This log follows a nanobody against the leucine-responsive regulatory protein from Pseudomonadota, with residues numbered sequentially along each chain.

Target sequence: MDVFDRKILSALQHDGRLTNGELAERVGLSSSQCSRRRTQLELSGVIEGYVARVNPLKVGIALTSMISVTLNNHNESNAEDLRKLLKSNEKVLDAYALTGEMDYHIKVVSADLEDLSDFINKVLLSHDAVQNVRTSIALGTIKSSTVLPLDQA

Starting nanobody: QVQLQESGGGLVQAGGSLRLSCATSTHLSNIFLMAWFRQAPGKEREFVAVLLWAKGLADYANSVKNRFTISRDNAKNTVYLQMNSLKPEDTAVYYCAANLDGSYSISREAYDNWGQGTQVTVSS

A model of the two together, with the target as the first chain:
Amino acid sequence: MDVFDRKILSALQHDGRLTNGELAERVGLSSSQCSRRRTQLELSGVIEGYVARVNPLKVGIALTSMISVTLNNHNESNAEDLRKLLKSNEKVLDAYALTGEMDYHIKVVSADLEDLSDFINKVLLSHDAVQNVRTSIALGTIKSSTVLPLDQA
Amino acid sequence: QVQLQESGGGLVQAGGSLRLSCATSTHLSNIFLMAWFRQAPGKEREFVAVLLWAKGLADYANSVKNRFTISRDNAKNTVYLQMNSLKPEDTAVYYCAANLDGSYSISREAYDNWGQGTQVTVSS
Repeated sequence: MDVFDRKILSALQHDGRLTNGELAERVGLSSSQCSRRRTQLELSGVIEGYVARVNPLKVGIALTSMISVTLNNHNESNAEDLRKLLKSNEKVLDAYALTGEMDYHIKVVSADLEDLSDFINKVLLSHDAVQNVRTSIALGTIKSSTVLPLDQA
Repeated sequence: QVQLQESGGGLVQAGGSLRLSCATSTHLSNIFLMAWFRQAPGKEREFVAVLLWAKGLADYANSVKNRFTISRDNAKNTVYLQMNSLKPEDTAVYYCAANLDGSYSISREAYDNWGQGTQVTVSS
């Protein structure tokens, strides 16, 4: 991946709707060169796709919460079942297995407090693999970015 | 640590209304959750309502939903529970509680700060 590929990725991370002509103007290549490079980045999987970013408040998602989960050590089959449940649940935006004291850290969205309480009680605390949860509700969003810093690679 | 004091309890006939007050010793902005719980004779203390301070959002136990409203008055450092369409089953000691810990929960174990309680009695 050369400097021109990095410039193309940087531009597309900020505006995925850029045309090849607009890319060419920004990165100092021909439109056909940008087209070939963009296609190769897509085919190789460096560009995973293009998506709209949606404002959660404007679509009725009022809460974002960070939930730390501690597993009991009773059964790996139960732990695998929980991981599958987290992977498939649409309210879970991110889920990470962590080093340290907490086993999972998950990012959950909810319409309101009732929705959050239902998720905590009916999905997490009801599950045999879960020992304990700690739920922090985001009071606001200071920054939410998907842009990777490519100039430092 | 916050000091909490309930008032406004009393005797009321079924179908009536009461408004409970919970005065706090500190500004509510230092409090993550304010909640009301109740304890009927021979029963465990149960969740009634919760207010998430910073966002002004509330949740309610199913048994009181659409009849009770939790609210606040920042100028008076006071939280209210408006209780409408009261039933004999609402008879209990009502407790105000605060969570300063920062972890959201409707479980009574998540609340370290409690008032002394106020009696509500609903006659048939």

Every structure and every verdict on binding below was computed by structure prediction; none was measured at the bench.

## Step 1: G102L

The first mutation, G102L in CDR3, was made on the starting design, which served as the first template. Predicted binding was weaker, and the template stayed as it was. The binder's G102 had made only slight contact with R134, T135 and S136 on the target. With leucine there, the model gave no trustworthy placement, so no new contacts could be read. Glycine has no side chain, and a likely reason for the loss is that the bulk of leucine was hard to fit in so close to the target.

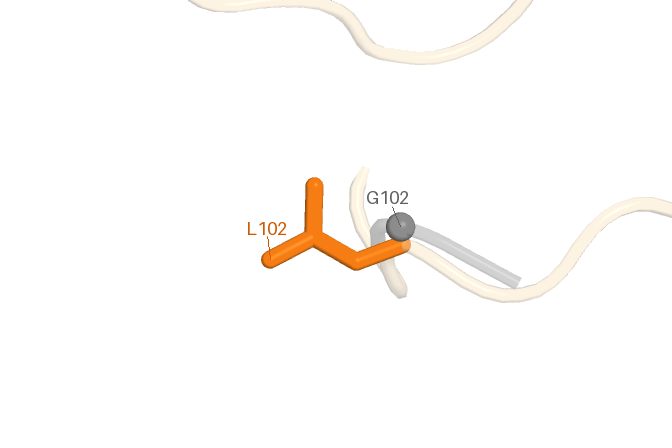
Close-up of G102L, with the old side chain in gray and the new one in orange; target residues would be blue, but none lies close enough to be drawn. The close-ups each come from a single predicted structure, whose polar contacts are dashed; the discussion ignores those that don't recur across predictions.

## Step 2: S103R

S103R changed the neighboring CDR3 residue, and the modelled interaction got much weaker. The mutation was dropped. In the template, the binder's S103 rested against the target's R134, and its side chain hydrogen-bonded to the backbone of T135. Once arginine replaced it, the predicted complex lost its definition and neither contact could be confirmed. Arginine is much larger than serine and carries the same positive charge as the target's R134, so crowding and repulsion probably both counted against it.

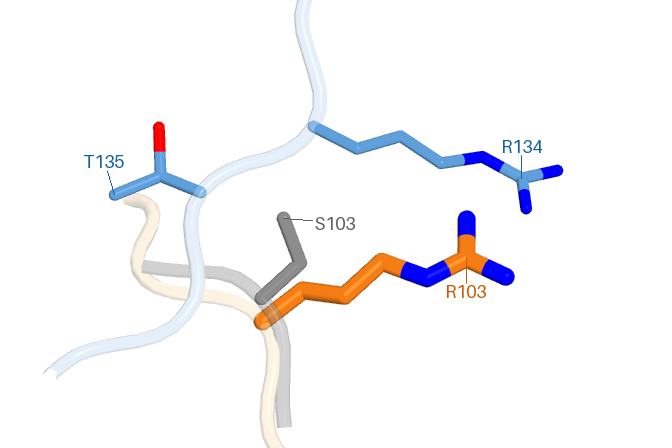
Close-up of S103R beside the target's R134 and T135.

## Step 3: L52G

L52G, in CDR2, was predicted to weaken binding severely, so the template was kept. The binder's L52 had lain against two greasy target residues, L113 and I137. Glycine offers no side chain to cover them, and the model found no dependable pose for the variant. The simplest inference is that the nonpolar contact made by leucine mattered a great deal to this interface and that nothing nearby made up for it.

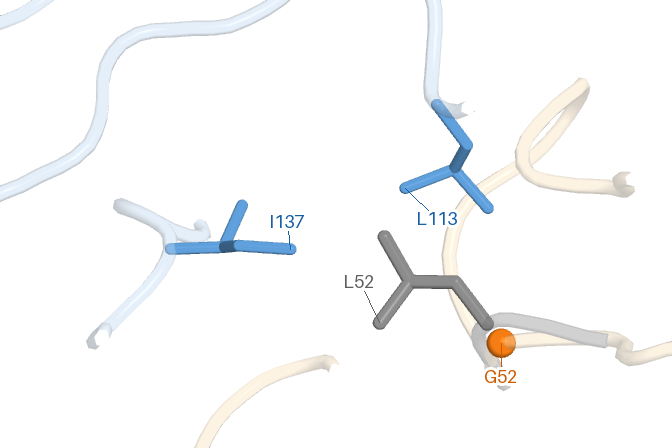
Close-up of L52G, laid onto the earlier design's pose, with the target's L113 and I137.

## Step 4: L52K

The same CDR2 position was changed again, this time as L52K. Predicted binding was again far weaker, and the template did not move. Leucine's contacts with the target's L113 and I137 were the ones at stake, and the lysine variant came back without a reliable arrangement at the interface. Lysine is long enough to reach the target, but it brings a positive charge to a nonpolar patch. That mismatch is the probable cause: length alone did not replace a greasy side chain here.

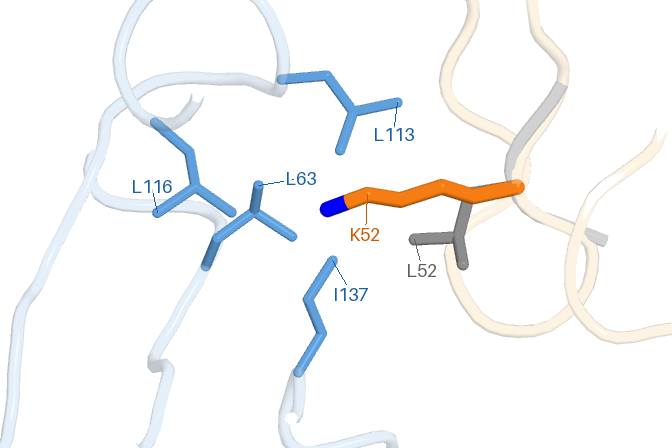
Close-up of L52K, laid onto the earlier design's pose, with the target's L63, L113, L116 and I137.

## Step 5: I106V

I106V, a small trim in CDR3, left predicted binding essentially unchanged. With nothing gained, the template was retained. The binder's I106 had only grazed the target's S117 and N121; V106 still grazed S117 but no longer reached N121. Valine is one carbon shorter than isoleucine and equally nonpolar, so a small effect is what one would expect from a residue at the fringe of the contact.

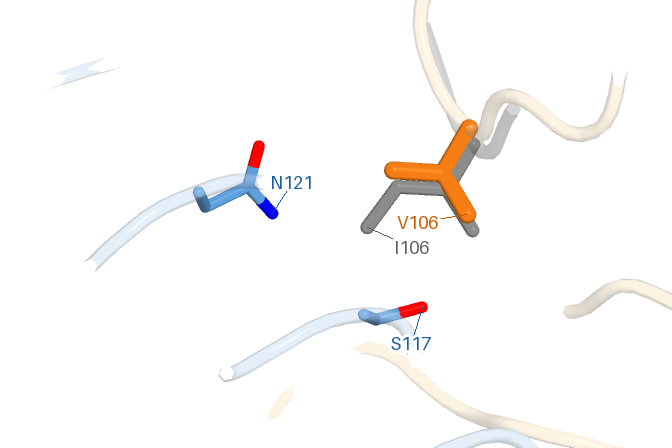
Close-up of I106V near the target's S117 and N121.

## Step 6: L57M

L57M, in CDR2, was predicted to strengthen binding, and it was carried forward into a new template. The binder's L57 had rested against the target's L63 and L113. M57 kept both contacts and added one with D112. Methionine is nonpolar like leucine but longer and more flexible, which may have let it cover slightly more of the target's surface without giving up the greasy contacts already in place.

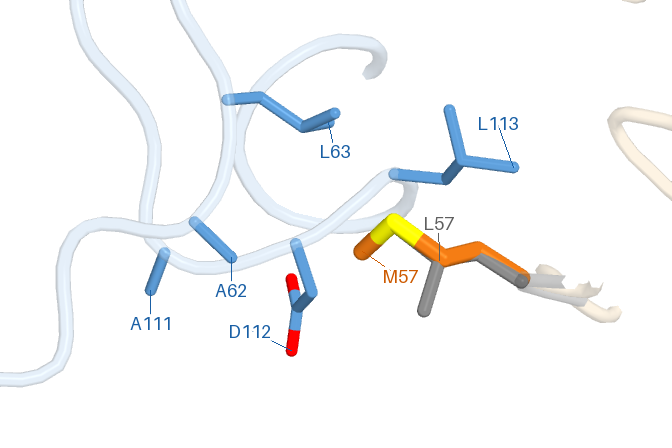
Close-up of L57M among the target's A62, L63, A111, D112 and L113.

## Step 7: D59Q

On the template now carrying M57, D59Q changed another CDR2 residue. The modelled interaction got stronger, and Q59 joined the template. The binder's D59 had touched the target's L113 and E114, with its negative charge close to the matching charge on E114. Q59 kept both contacts but is neutral, so relief from that repulsion is the likely gain. Elsewhere, the binder's Y104 picked up contact with the target's I120 and lost its hydrogen bond to S117, a trade whose net effect is unclear.

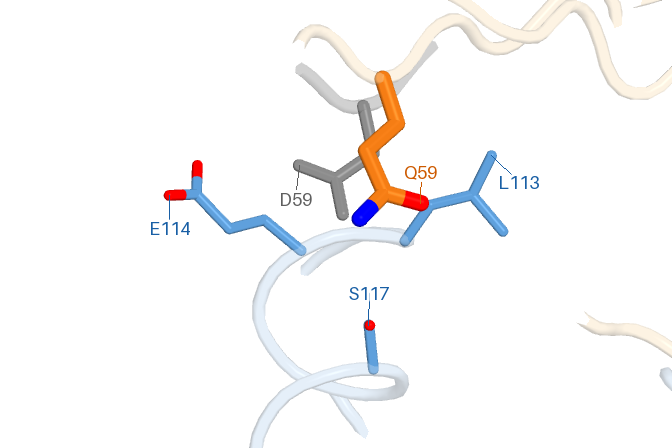
Close-up of D59Q beside the target's L113, E114 and S117.

## Step 8: D101Q

D101Q, in CDR3, made no real difference to predicted binding, and the template kept its aspartate. The binder's D101 had formed a salt bridge with the target's R134, along with a hydrogen bond from its own backbone to the same residue. Q101 kept the backbone bond but, being neutral, could not keep the salt bridge. The binder's Y104 also lost its contacts with the target's S117 and I120. That these losses cost so little suggests the salt bridge added only modestly to the predicted strength.

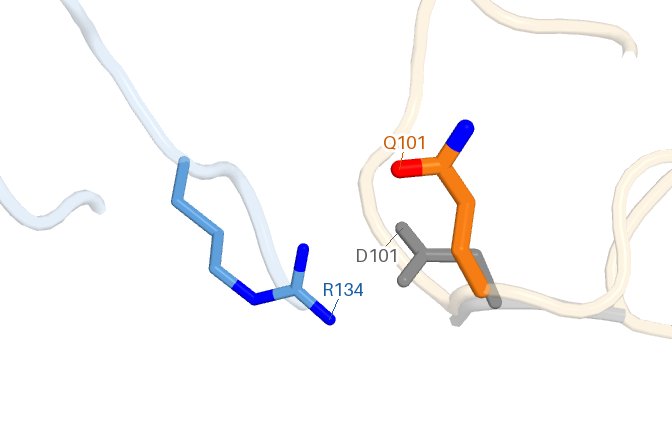
Close-up of D101Q facing the target's R134.

## Step 9: L52K/D101N/G102N

Three mutations were made together: L52K in CDR2, with D101N and G102N in CDR3. Predicted binding was far weaker, and all three were discarded. Before the change, the binder's L52 covered the target's L113 and I137, D101 held R134 by salt bridge and backbone hydrogen bond, and G102 skimmed R134, T135 and S136. None of these contacts could be assigned in the new model. L52K had already done severe damage alone in step 4, which could account for the result; what the two asparagines contributed cannot be separated out.

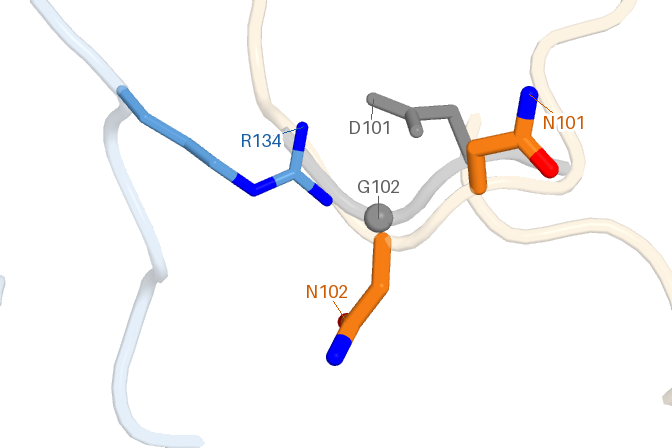
Close-up of G102N and D101N, laid onto the earlier design's pose, with the target's R134.

## Step 10: L52K

L52K was then made by itself on the template carrying M57 and Q59. It was again predicted to weaken binding drastically, and leucine stayed. As before, the residue lost was the one covering the target's L113 and I137, and no believable pose appeared with lysine in its place. The two CDR2 changes gained since step 4 did not rescue it. The same inference holds: a charged side chain suits this nonpolar patch poorly.

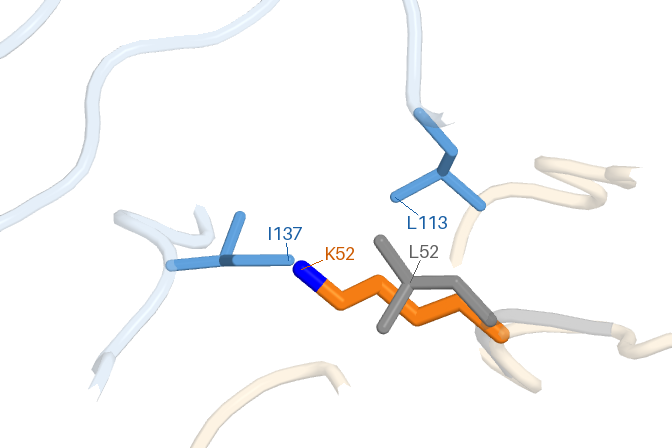
Close-up of L52K, laid onto the earlier design's pose, with the target's L113 and I137.

## Step 11: Q59L/D101P/G102P

This step combined Q59L in CDR2 with D101P and G102P in CDR3. The modelled interaction became much weaker, and the template was left alone. The binder's Q59 had been touching the target's L113 and E114, D101 had been tied to R134, and G102 had been skimming R134, T135 and S136. The variant gave no interface clear enough to read. Two prolines in a row stiffen a loop and may have disturbed the shape of CDR3, but the step does not show which of the three mutations did the harm.

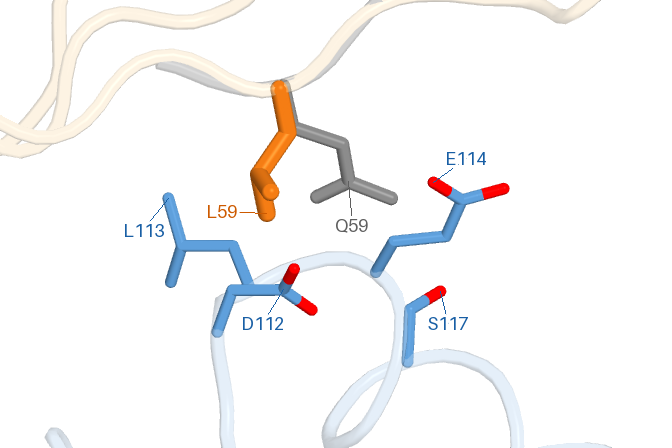
Close-up of Q59L, laid onto the earlier design's pose, with the target's D112, L113, E114 and S117.

## Step 12: A54F/M57H/G102T

A54F and M57H in CDR2 were joined by G102T in CDR3. Predicted binding fell sharply, and none of the three was kept. In the template, the binder's A54 lay against the target's L139, M57 against L63 and L113, and G102 only skimmed the 134–136 strand. The altered design had no well-defined pose. Swapping methionine for the more polar histidine may have suited the greasy surface badly, yet the larger phenylalanine or the threonine could equally have been at fault.

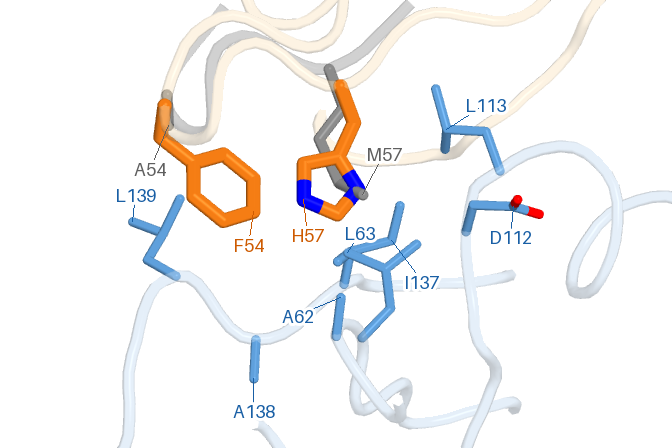
Close-up of M57H and A54F with the target's A62, L63, D112, L113, I137, A138 and L139.

## Step 13: K55I

K55I, in CDR2, came out level with the template in predicted binding, so lysine was retained. The binder's K55 had rested against the target's L63; I55 left that residue and just reached L139 instead. The binder's Y104 also lost contact with the target's S117 and I120. Lysine's charge had no opposite partner here, which may be why removing it cost nothing overall.

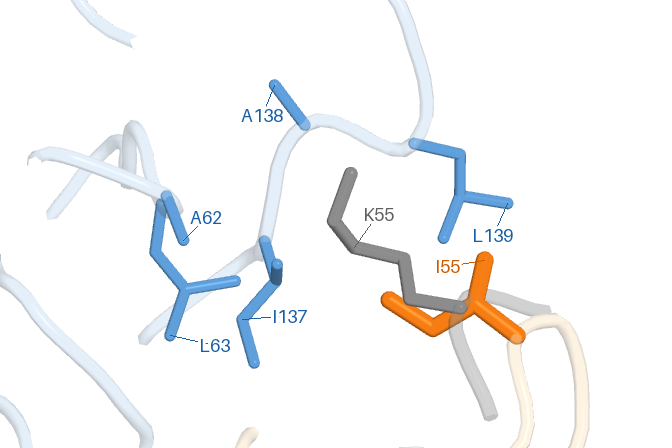
Close-up of K55I near the target's A62, L63, I137, A138 and L139.

## Step 14: S103A

S103A returned to the CDR3 position tried in step 2, and predicted binding barely shifted. The template kept its serine. The binder's S103 had touched the target's R134 and used its side chain to hydrogen-bond to the backbone of T135. A103 still touched R134 but had no polar group with which to make that bond. The backbone hydrogen bond from the binder's D101 to R134 disappeared too. Alanine is small and uncharged, so it probably avoided the crowding and repulsion suspected with arginine.

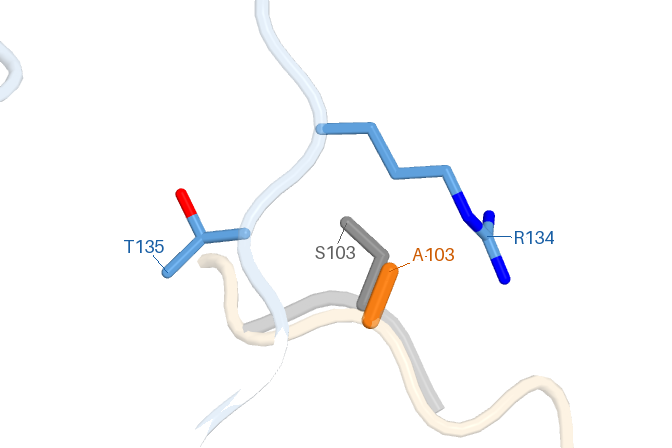
Close-up of S103A with the target's R134 and T135.

## Step 15: W53I/A54L/K55L

Three neighboring CDR2 residues changed together: W53I, A54L and K55L. The combination was predicted to strengthen binding, and all three entered the template. Position 53 had no steady contact with the target before or after. L54 kept A54's contact with the target's L139, while L55 moved from K55's partner, L63, to L139 as well. The binder's Y104 gave up its contacts with S117 and I120. A larger greasy surface around L139 is a reasonable explanation, but the gain belongs to the trio, not to any one member.

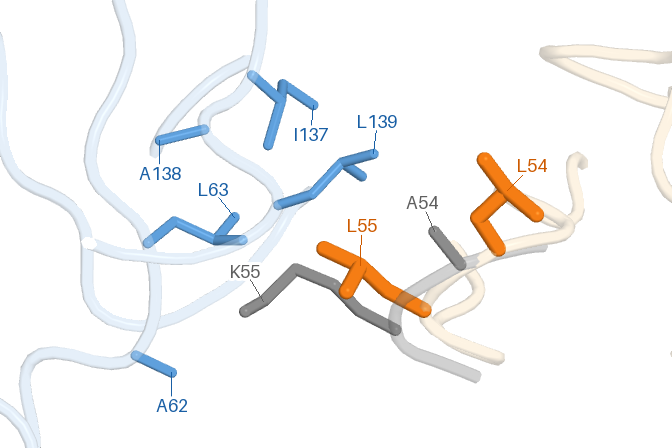
Close-up of K55L and A54L around the target's A62, L63, I137, A138 and L139.

## Step 16: L52F/D101G/Y104I

L52F in CDR2 was combined with D101G and Y104I in CDR3. Predicted binding was far weaker, and the template stood. The binder's L52 had covered the target's L113 and I137, and D101 had paired with R134. Y104 had lain against L113, L116, T135 and I137, with a backbone-to-backbone hydrogen bond to T135. No usable pose remained. Isoleucine lacks tyrosine's aromatic ring and hydroxyl, a plausible loss, though the three effects cannot be told apart.

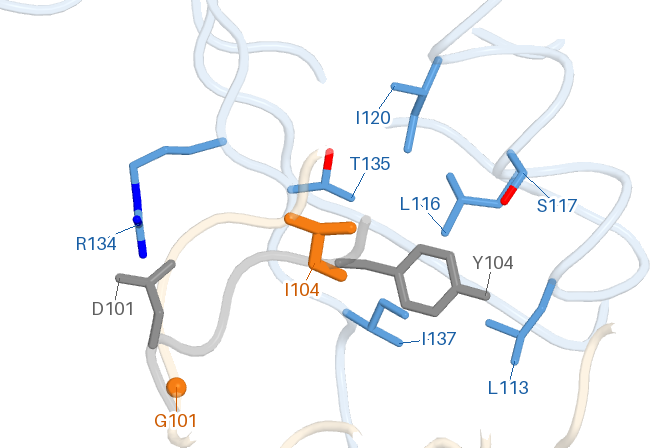
Close-up of Y104I and D101G, laid onto the earlier design's pose, with the target's L113, L116, S117, I120, R134, T135 and I137.

## The final design

The template from step 15 was the best design overall. It carried W53I, A54L, K55L, L57M and D59Q, and its predicted binding was far stronger than that of the starting nanobody. The model held its interface with moderate confidence.

Final nanobody: QVQLQESGGGLVQAGGSLRLSCATSTHLSNIFLMAWFRQAPGKEREFVAVLLILLGMAQYANSVKNRFTISRDNAKNTVYLQMNSLKPEDTAVYYCAANLDGSYSISREAYDNWGQGTQVTVSS

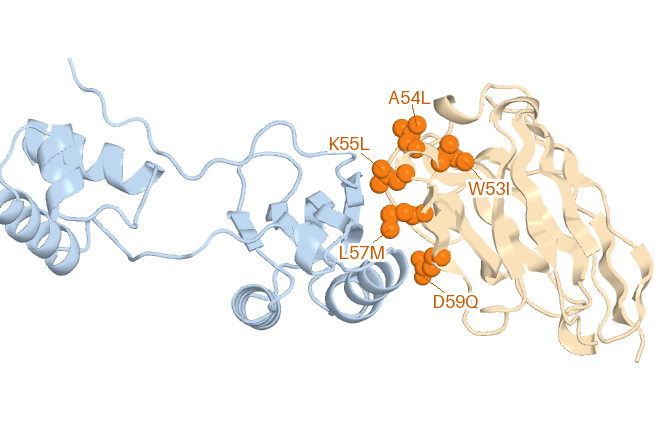
The whole final complex, with the target in pale blue, the binder in pale orange and the side chains that differ from the start as orange spheres.

## What this target wants from a binder

The predictions favor a nonpolar CDR2 set against the target's L63, L113, I137 and L139. Position 52 was the most sensitive place tested there: leucine worked, while glycine and lysine each failed alone. Phenylalanine failed only in company, so it remains unjudged. Methionine was favored over leucine at 57. At 54 and 55, leucines were favored as part of a trio, though isoleucine alone at 55 brought no gain.

Near the target's E114, the predictions favor a neutral residue at 59 over an acidic one. Glutamine served well, and in the final model it also hydrogen-bonded to S117. The binder's K65 formed a salt bridge with E114 throughout and was never varied, so keeping it is the cautious choice.

In CDR3, position 103 should stay small: serine and alanine were nearly equal, but arginine beside the target's R134 was strongly disfavored. Glycine is the safest choice at 102, since leucine alone weakened predicted binding and every other replacement there sat in a failed combination. An acid at 101 can pair with R134, though glutamine did about as well. Y104 touches more of the target than any other binder residue and is best kept, although its own importance was never isolated. Position 106 tolerated a slight trim.

Above all, the predictions advise against placing positive charge on the L113 and I137 patch or next to R134, and against leaving the patch beneath position 52 uncovered.